# Designing a nanobody against a Paenibacillus DUF1934 domain-containing protein

Target sequence: MSVWSPVKLQIHSVADGEKVNQQVVGEALRKGNALYIRYVEEEQLPGSEPIRNTVKITDHSVKLIRHGGVESEQTFEQGKRLPGFYRSPYSSFALSTDTKELSLSLSNLSGKISFSYDLYVFEEQSGQLSISIEIQEDQ

Starting nanobody, numbered sequentially rather than by an antibody scheme: EVQLVESGGGLVQAGGSLRLSCVASGISIGLRTMAWYRQPPGNERDWVATIYGFLKEYADSVKGRFTVSRDNAKNTLYLQMNSLEPEDTATYYCWDGRSGIWGQGTLVTVSS

A model of the two together, with the target as the first chain:
Amino acid sequence: MSVWSPVKLQIHSVADGEKVNQQVVGEALRKGNALYIRYVEEEQLPGSEPIRNTVKITDHSVKLIRHGGVESEQTFEQGKRLPGFYRSPYSSFALSTDTKELSLSLSNLSGKISFSYDLYVFEEQSGQLSISIEIQEDQ
Amino acid sequence: EVQLVESGGGLVQAGGSLRLSCVASGISIGLRTMAWYRQPPGNERDWVATIYGFLKEYADSVKGRFTVSRDNAKNTLYLQMNSLEPEDTATYYCWDGRSGIWGQGTLVTVSS
């Protein structure tokens, strides 16, 4: 029976030169050929449900999934531009992410993932991002 | 503490343009969810536009005429308003989605 284990997460994001750092607690689970990480965003939008994140990591892929205040999915595979979506109470956006680099260094429930990409909204390039997540099992 | 200060409002003739600014202090606006609202005289505050990361969303009444943007180097959110109509007359407010803080507002009056 699969059991989620507590982890500490260090999330570093860079978007058009601006750096954002975040430390959160979350949970991790290995199931099949994937590592799943989930956490709730510390930031809550007024009048909205909290945004719950799930990160699915396979050998060559990272998928970001959001539920709650918004619904979204983005998939990252090195060298590929893959479709995604973002849905709010007032509209839906077709997204795609053109992943430039993807680096995974994981052992069991710990390690580091990093990826950088160009974001497209309805086929127009809207920005460039780099994200790294350090995962530390909290034993 | 978070502060948002709007500017750029004024009197403009129909068909004209204005650019509103919202300068933030106490935070970096970065990829935060931020929005513009407006309150027409005698009416409730209406949503106008939202920027979330790189996503931009507009009320139907302003699509194609208004553009939200930000300049992180100046820590400023903008609302470019083109082809203004008398119905756009309102006090315009900047809003930060993380703190829930509003600016003081800037009045836009569109004359026919």

All structures and binding effects described here are computed, not measured.

## The CDR loops and the target's strands

Would a candidate carrying F54L, L55E and G97F bind less well than the template, the best design so far, which here is the starting nanobody?

Prediction: Yes, less well. In the template, CDR2 residue F54 lies against the target's A15, D16, L119, S126, G127 and L129, while L55 meets the target's Y86, F93 and V121. G97, in CDR3, only grazes target Q44. The candidate has no reliable pose. Placing a charge in the hydrophobic site of L55 is a plausible cause, but the substitutions cannot be judged separately.

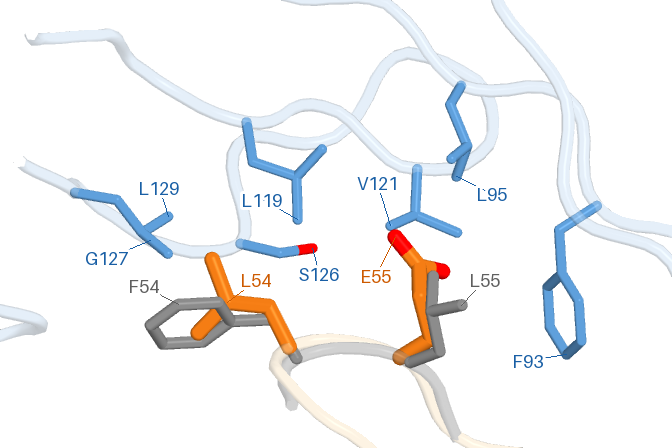
F54L and L55E overlaid on the template's pose near target F93, L119, V121 and L129, with old side chains gray, new ones orange and target residues blue. Throughout, dashed lines are the polar contacts of just the one model drawn; only those that persist from model to model count as bonds in the text.

In what direction, if any, would G30D move binding?

Prediction: Downward. G30, in CDR1, makes no lasting contact, and with aspartate the binder cannot be placed confidently. The new negative charge may be repelled by the target's nearby E18.

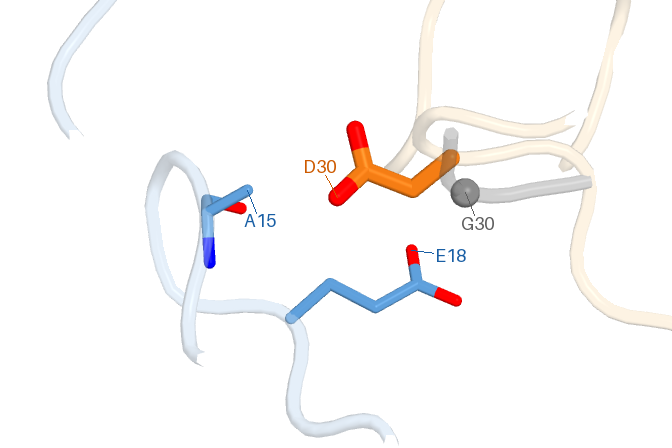
G30D overlaid on the template's pose near target A15 and E18.

Which binds more strongly, the Y52R candidate or the template?

Prediction: The candidate, by a wide margin. In CDR2, Y52 hydrogen-bonds to target R66 and rests against target Y86. Arginine keeps the packing on Y86, hydrogen-bonds to it, and forms salt bridges with target E41 and E43. A long, positive side chain seems well suited to reaching this acidic loop. The candidate becomes the template.

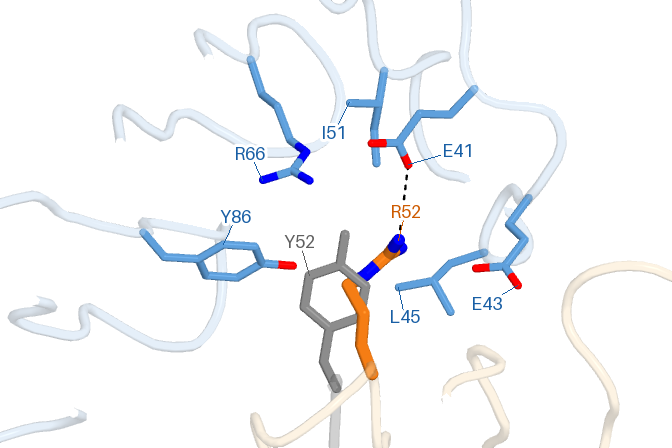
Y52R with target E41, E43, R66 and Y86.

Is E57K a favourable change for binding?

Prediction: No, it is strongly unfavourable. E57, in CDR2, hydrogen-bonds to target S88 and S91 and lies against S91 and F93. Lysine leaves no dependable pose. Serine hydroxyls can donate hydrogen bonds to a carboxylate but not to a charged lysine, which may explain the loss.

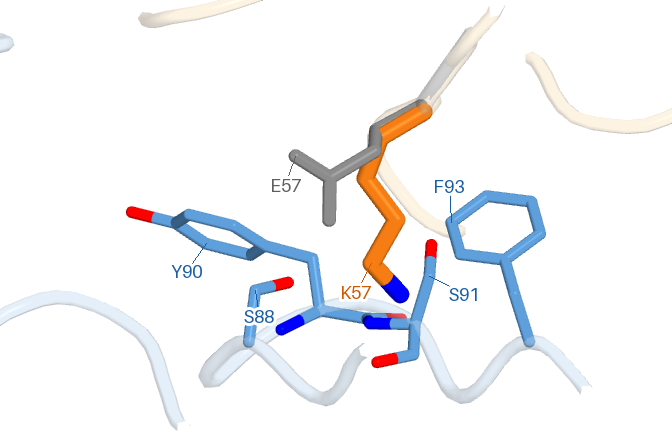
E57K overlaid on the template's pose near target S88, Y90, S91 and F93.

Does G30A affect how the nanobody binds?

Prediction: It seems to, and binding improves. Alanine brushes target E18 and V20, where glycine had no stable contact. Elsewhere, binder W47 and T50 gain contact with target P46, and binder R98 with target E42. Binder R52 loses its salt bridge to target E43, and F54 its contact with target D16. A methyl group may fill a little space or steady CDR1 without bringing aspartate's charge. G30A joins the template.

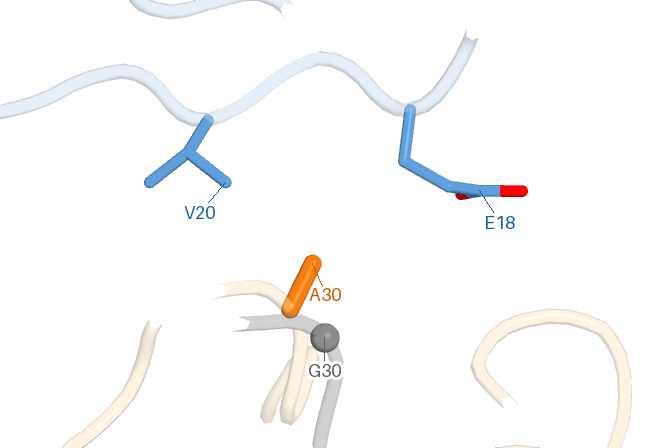
G30A beside target E18 and V20.

Would a candidate with L55I, E57S and G97P bind less well than the template?

Prediction: Yes, far less well. The template has L55 in its hydrophobic site, E57 bonded to the target's serines, and G97 in a backbone hydrogen bond with target Q44. No trustworthy pose emerges for the candidate. Isoleucine branches differently from leucine, serine lacks glutamate's reach, and proline has no backbone NH to donate. Any of these could be responsible.

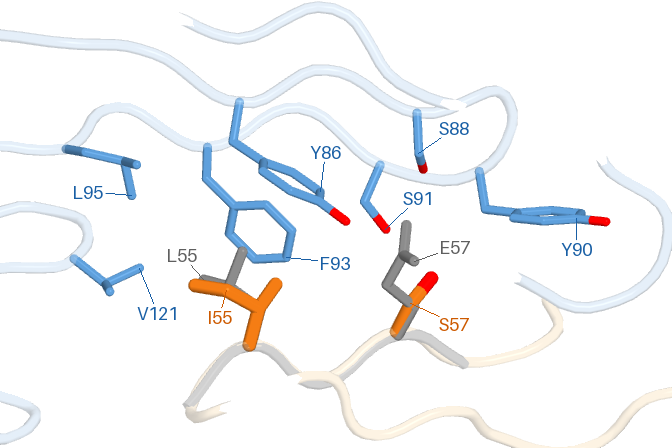
E57S and L55I overlaid on the template's pose near target Y86, S88, S91, F93 and V121.

## The interface rim and the acidic loop

Which way, if at all, would K56T move binding?

Prediction: It stays about where it is. At this CDR2 position, lysine and threonine both only skim target F93, so the side chain probably matters little. Binder F54 regains contact with target D16, to no evident benefit. The template keeps K56.

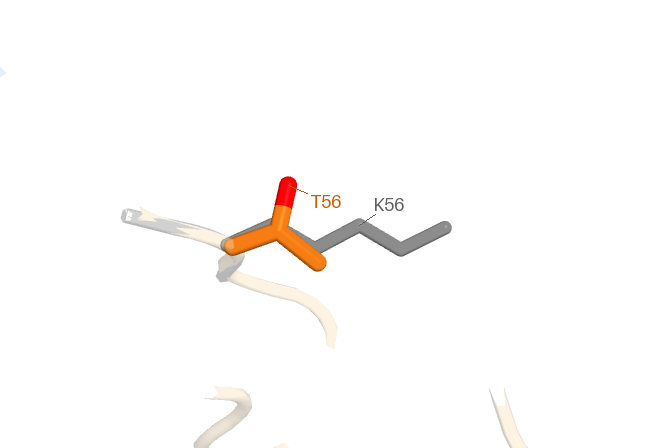
K56T, with no target residue close enough to be drawn.

How does a candidate with R32N, K56R and G97E rank against the template?

Prediction: The template binds much more strongly. In CDR1, R32N gives up a faint contact with target E43, while R56 grazes target F93 just as lysine does. E97 presses against target E43 and Q44, but lacks glycine's backbone bond to Q44 and brings negative charge close to target E41. Binder T33 also loses its hydrogen bonds and packing with target E43, although binder A30 now rests on target E18. Repulsion from the acidic loop is a reasonable explanation, but G97E is not tested alone.

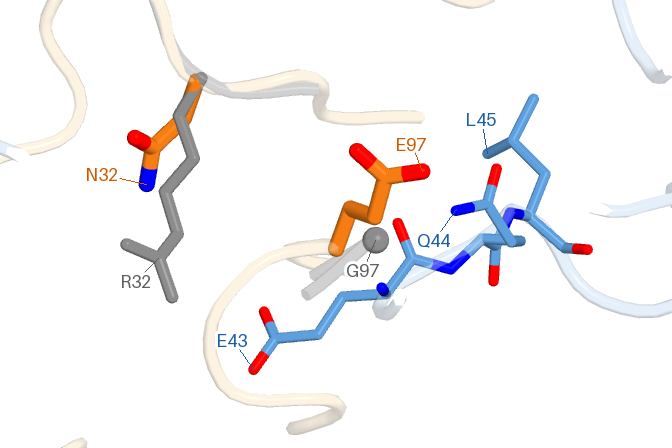
G97E and R32N with target E43, Q44 and L45.

Could R52H be a favourable change?

Prediction: No, it is unfavourable. Histidine still lies against target L45 and Y86, but loses arginine's salt bridge to target E41 and hydrogen bond to Y86. Escaping the like charge of target R66 apparently does not compensate. Like the original tyrosine, this mostly neutral ring seems to offer less than arginine's reach and charge.

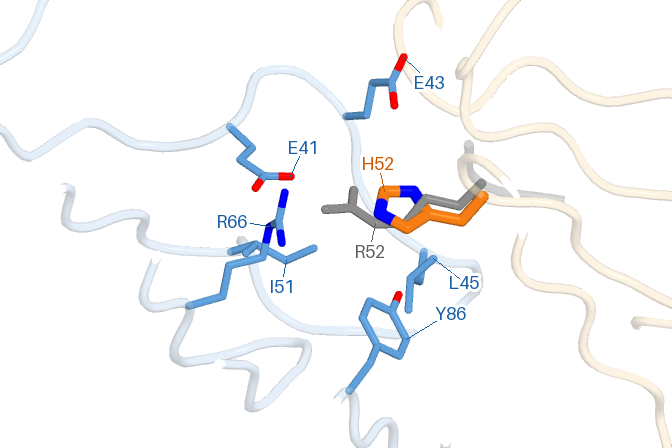
R52H with target E41, L45, R66 and Y86.

Do K56T, G97A and G100K together affect binding?

Prediction: They seem to, and binding improves. T56 still only skims target F93. A97 keeps the backbone bond to target Q44 and adds packing against E43 and Q44. K100, in CDR3, lightly touches target E42 and Q44, where glycine had no lasting contact.

Elsewhere, binder W95 gains a hydrogen bond to the backbone of target Q44, W102 meets target P46, and A30 meets target E18. Binder W47 and T50 leave P46, and R52 loses its salt bridge to target E41. Since K56T alone is neutral, the gain probably comes from G97A, G100K or both. All three enter the template.

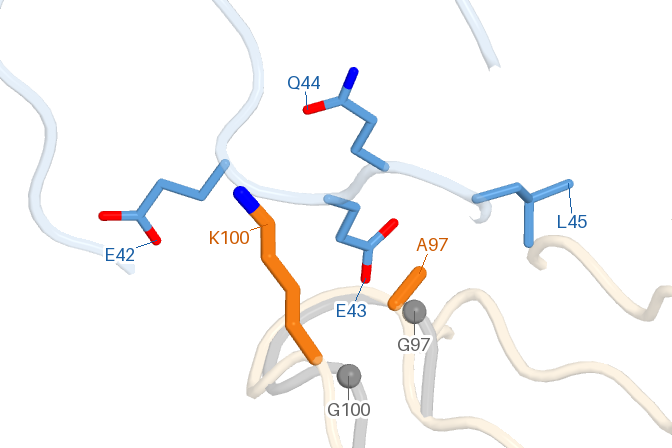
G97A and G100K with target E42, E43, Q44 and L45.

## Side chains facing the strands and loops

Would the L31A candidate bind less well than the template?

Prediction: No, about as well. L31, in CDR1, lies against target A15 and V20, which alanine hardly reaches. Binder T33 also loses its packing on target E43. These contacts appear to contribute little. The template keeps L31.

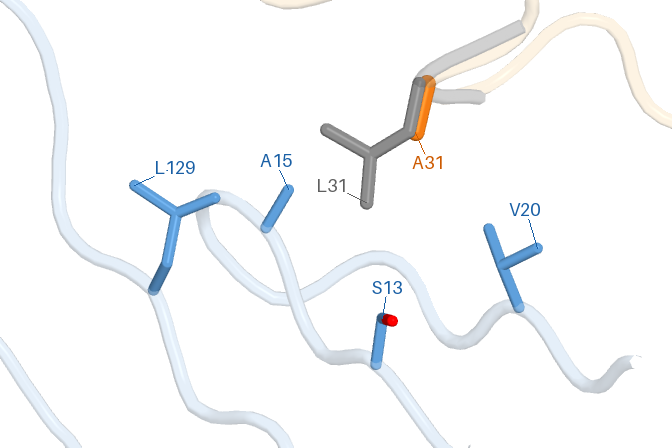
L31A near target S13, A15, V20 and L129.

In what direction, if any, would F54H shift binding?

Prediction: In neither direction. Histidine keeps phenylalanine's packing on target L119, S126, G127 and L129, loses contact with target A15, and hydrogen-bonds to target D16. The site seems to accept either flat ring, with the polar bond perhaps offsetting the lost hydrophobic contact. F54 stays.

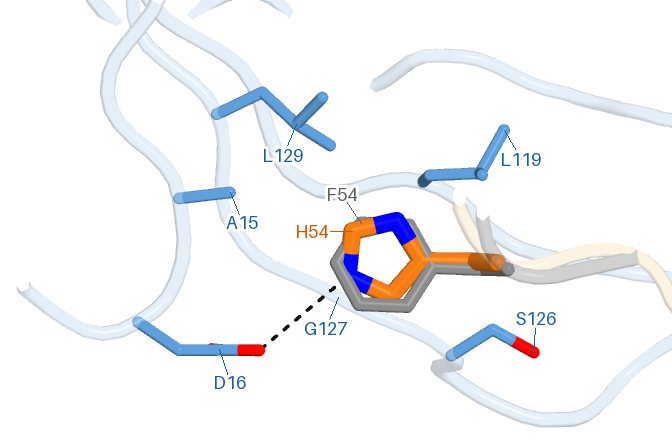
F54H among target A15, D16, L119, S126, G127 and L129.

Which is the stronger binder, the K100R candidate or the template?

Prediction: Neither, as they look equivalent. Where lysine only brushes the target, arginine hydrogen-bonds to the backbone of target E42 and both bonds to and rests on Q44. Such bonds may gain little if they compete with water. K100 stays.

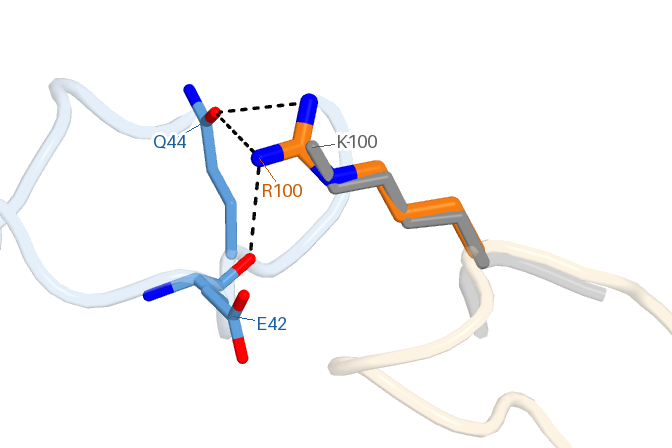
K100R beside target E42 and Q44.

Is combining R32F, T33S and K100T favourable for binding?

Prediction: No, it is unfavourable. F32 replaces a faint contact with target E43 by packing on V20, Q22 and E43. In CDR1, S33 keeps threonine's hydrogen bonds to target E43 but leans on L45 instead. T100 grazes only target Q44. Binder R52 regains its salt bridges to target E41 and E43 while approaching target R66. Binder A97 loses its packing on target Q44, and R98 its packing on E43.

These mixed contact changes do not clearly explain the result. Removing positive charges near an acidic loop may contribute, but no substitution is isolated.

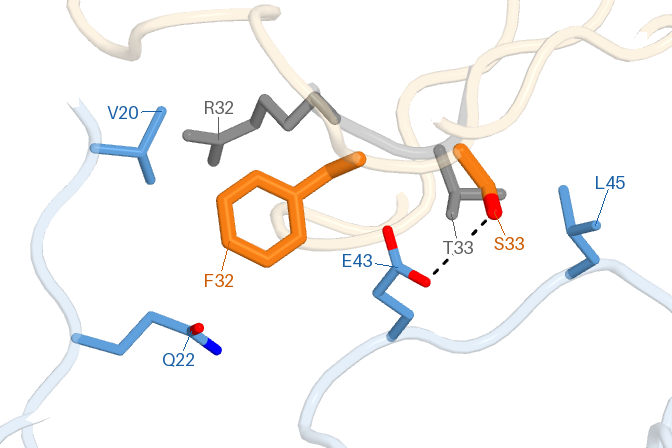
T33S and R32F with target V20, Q22, E43 and L45.

Does T50H have any effect on binding?

Prediction: It does not appear to. T50, in CDR2, hardly reaches target L45, whereas histidine lies against L45 and Y90. There is room for the ring, but the contacts do not show why it brings no gain. T50 stays.

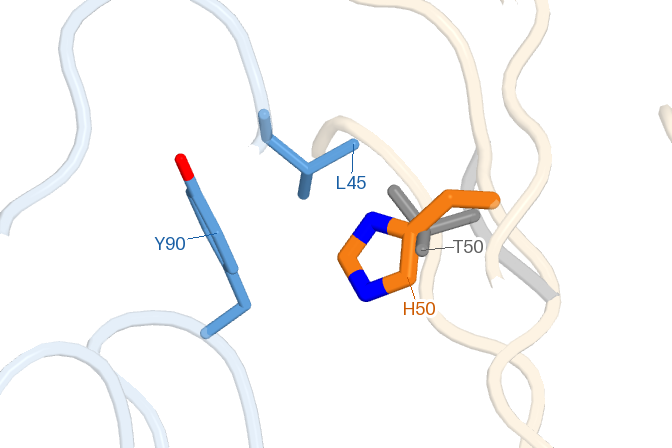
T50H between target L45 and Y90.

Would the T56Q candidate bind less well than the template?

Prediction: No, about as well. Glutamine only skims target F93, as threonine, lysine and arginine do, consistent with a position outside the core of the interface. T56 stays.

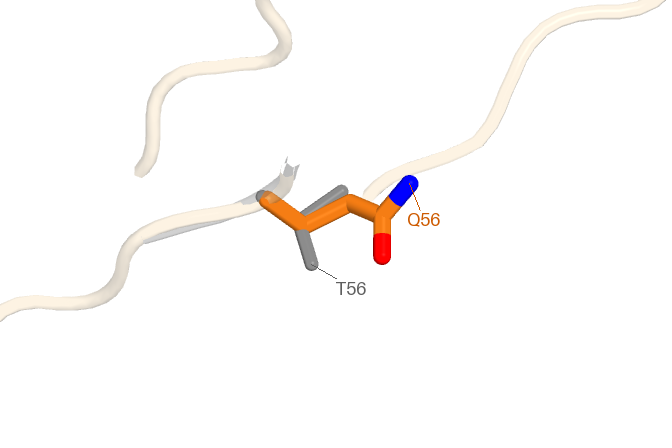
T56Q, with no target residue near enough to be drawn.

## The assembled interface

The best design carries G30A, Y52R, K56T, G97A and G100K. It has a confidently modelled interface and is predicted to bind far better than the starting nanobody.

Its sequence: EVQLVESGGGLVQAGGSLRLSCVASGISIALRTMAWYRQPPGNERDWVATIRGFLTEYADSVKGRFTVSRDNAKNTLYLQMNSLEPEDTATYYCWDARSKIWGQGTLVTVSS

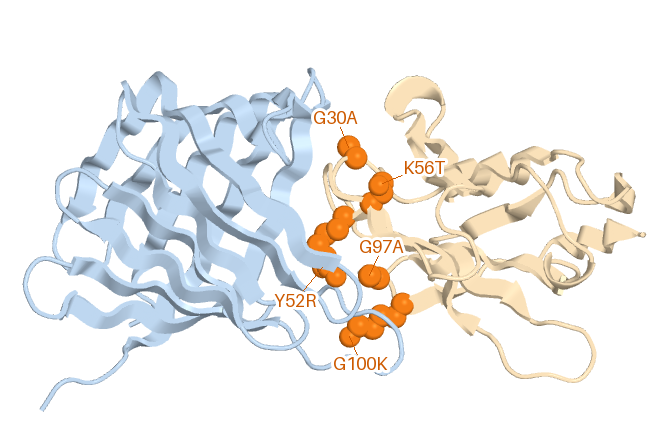
The whole final complex, with the target pale blue, the binder pale orange and side chains that differ from the start shown as orange spheres.

On the target's strands, the predictions favor a flat ring, phenylalanine or histidine, at binder position 54 against target L119 and L129. They favor glutamate at 57 for target S88 and S91. Leucine at 55, against target Y86, F93 and V121, looks worth keeping, although it is replaced only in combinations. Arginine at 52 is preferred to tyrosine or histidine, even though the final model retains its hydrogen bond to target Y86 and not its salt bridges.

Along the target's E41–P46 loop, the favored design uses T33 to hydrogen-bond to E43, A97 to pair with the backbone of Q44, and aromatic Y37, W95 and W102 to pack against P46. Lysine and arginine serve equally at 100. Alanine is preferred at 30, near target E18, while positions 31, 50 and 56 tolerate the single substitutions tried.

The predictions argue against aspartate at 30 and lysine at 57. Less certainly, because the evidence comes from combined substitutions, they discourage a charge at 55, a bulky, acidic or proline residue at 97, and stripping positive charge from around the acidic loop.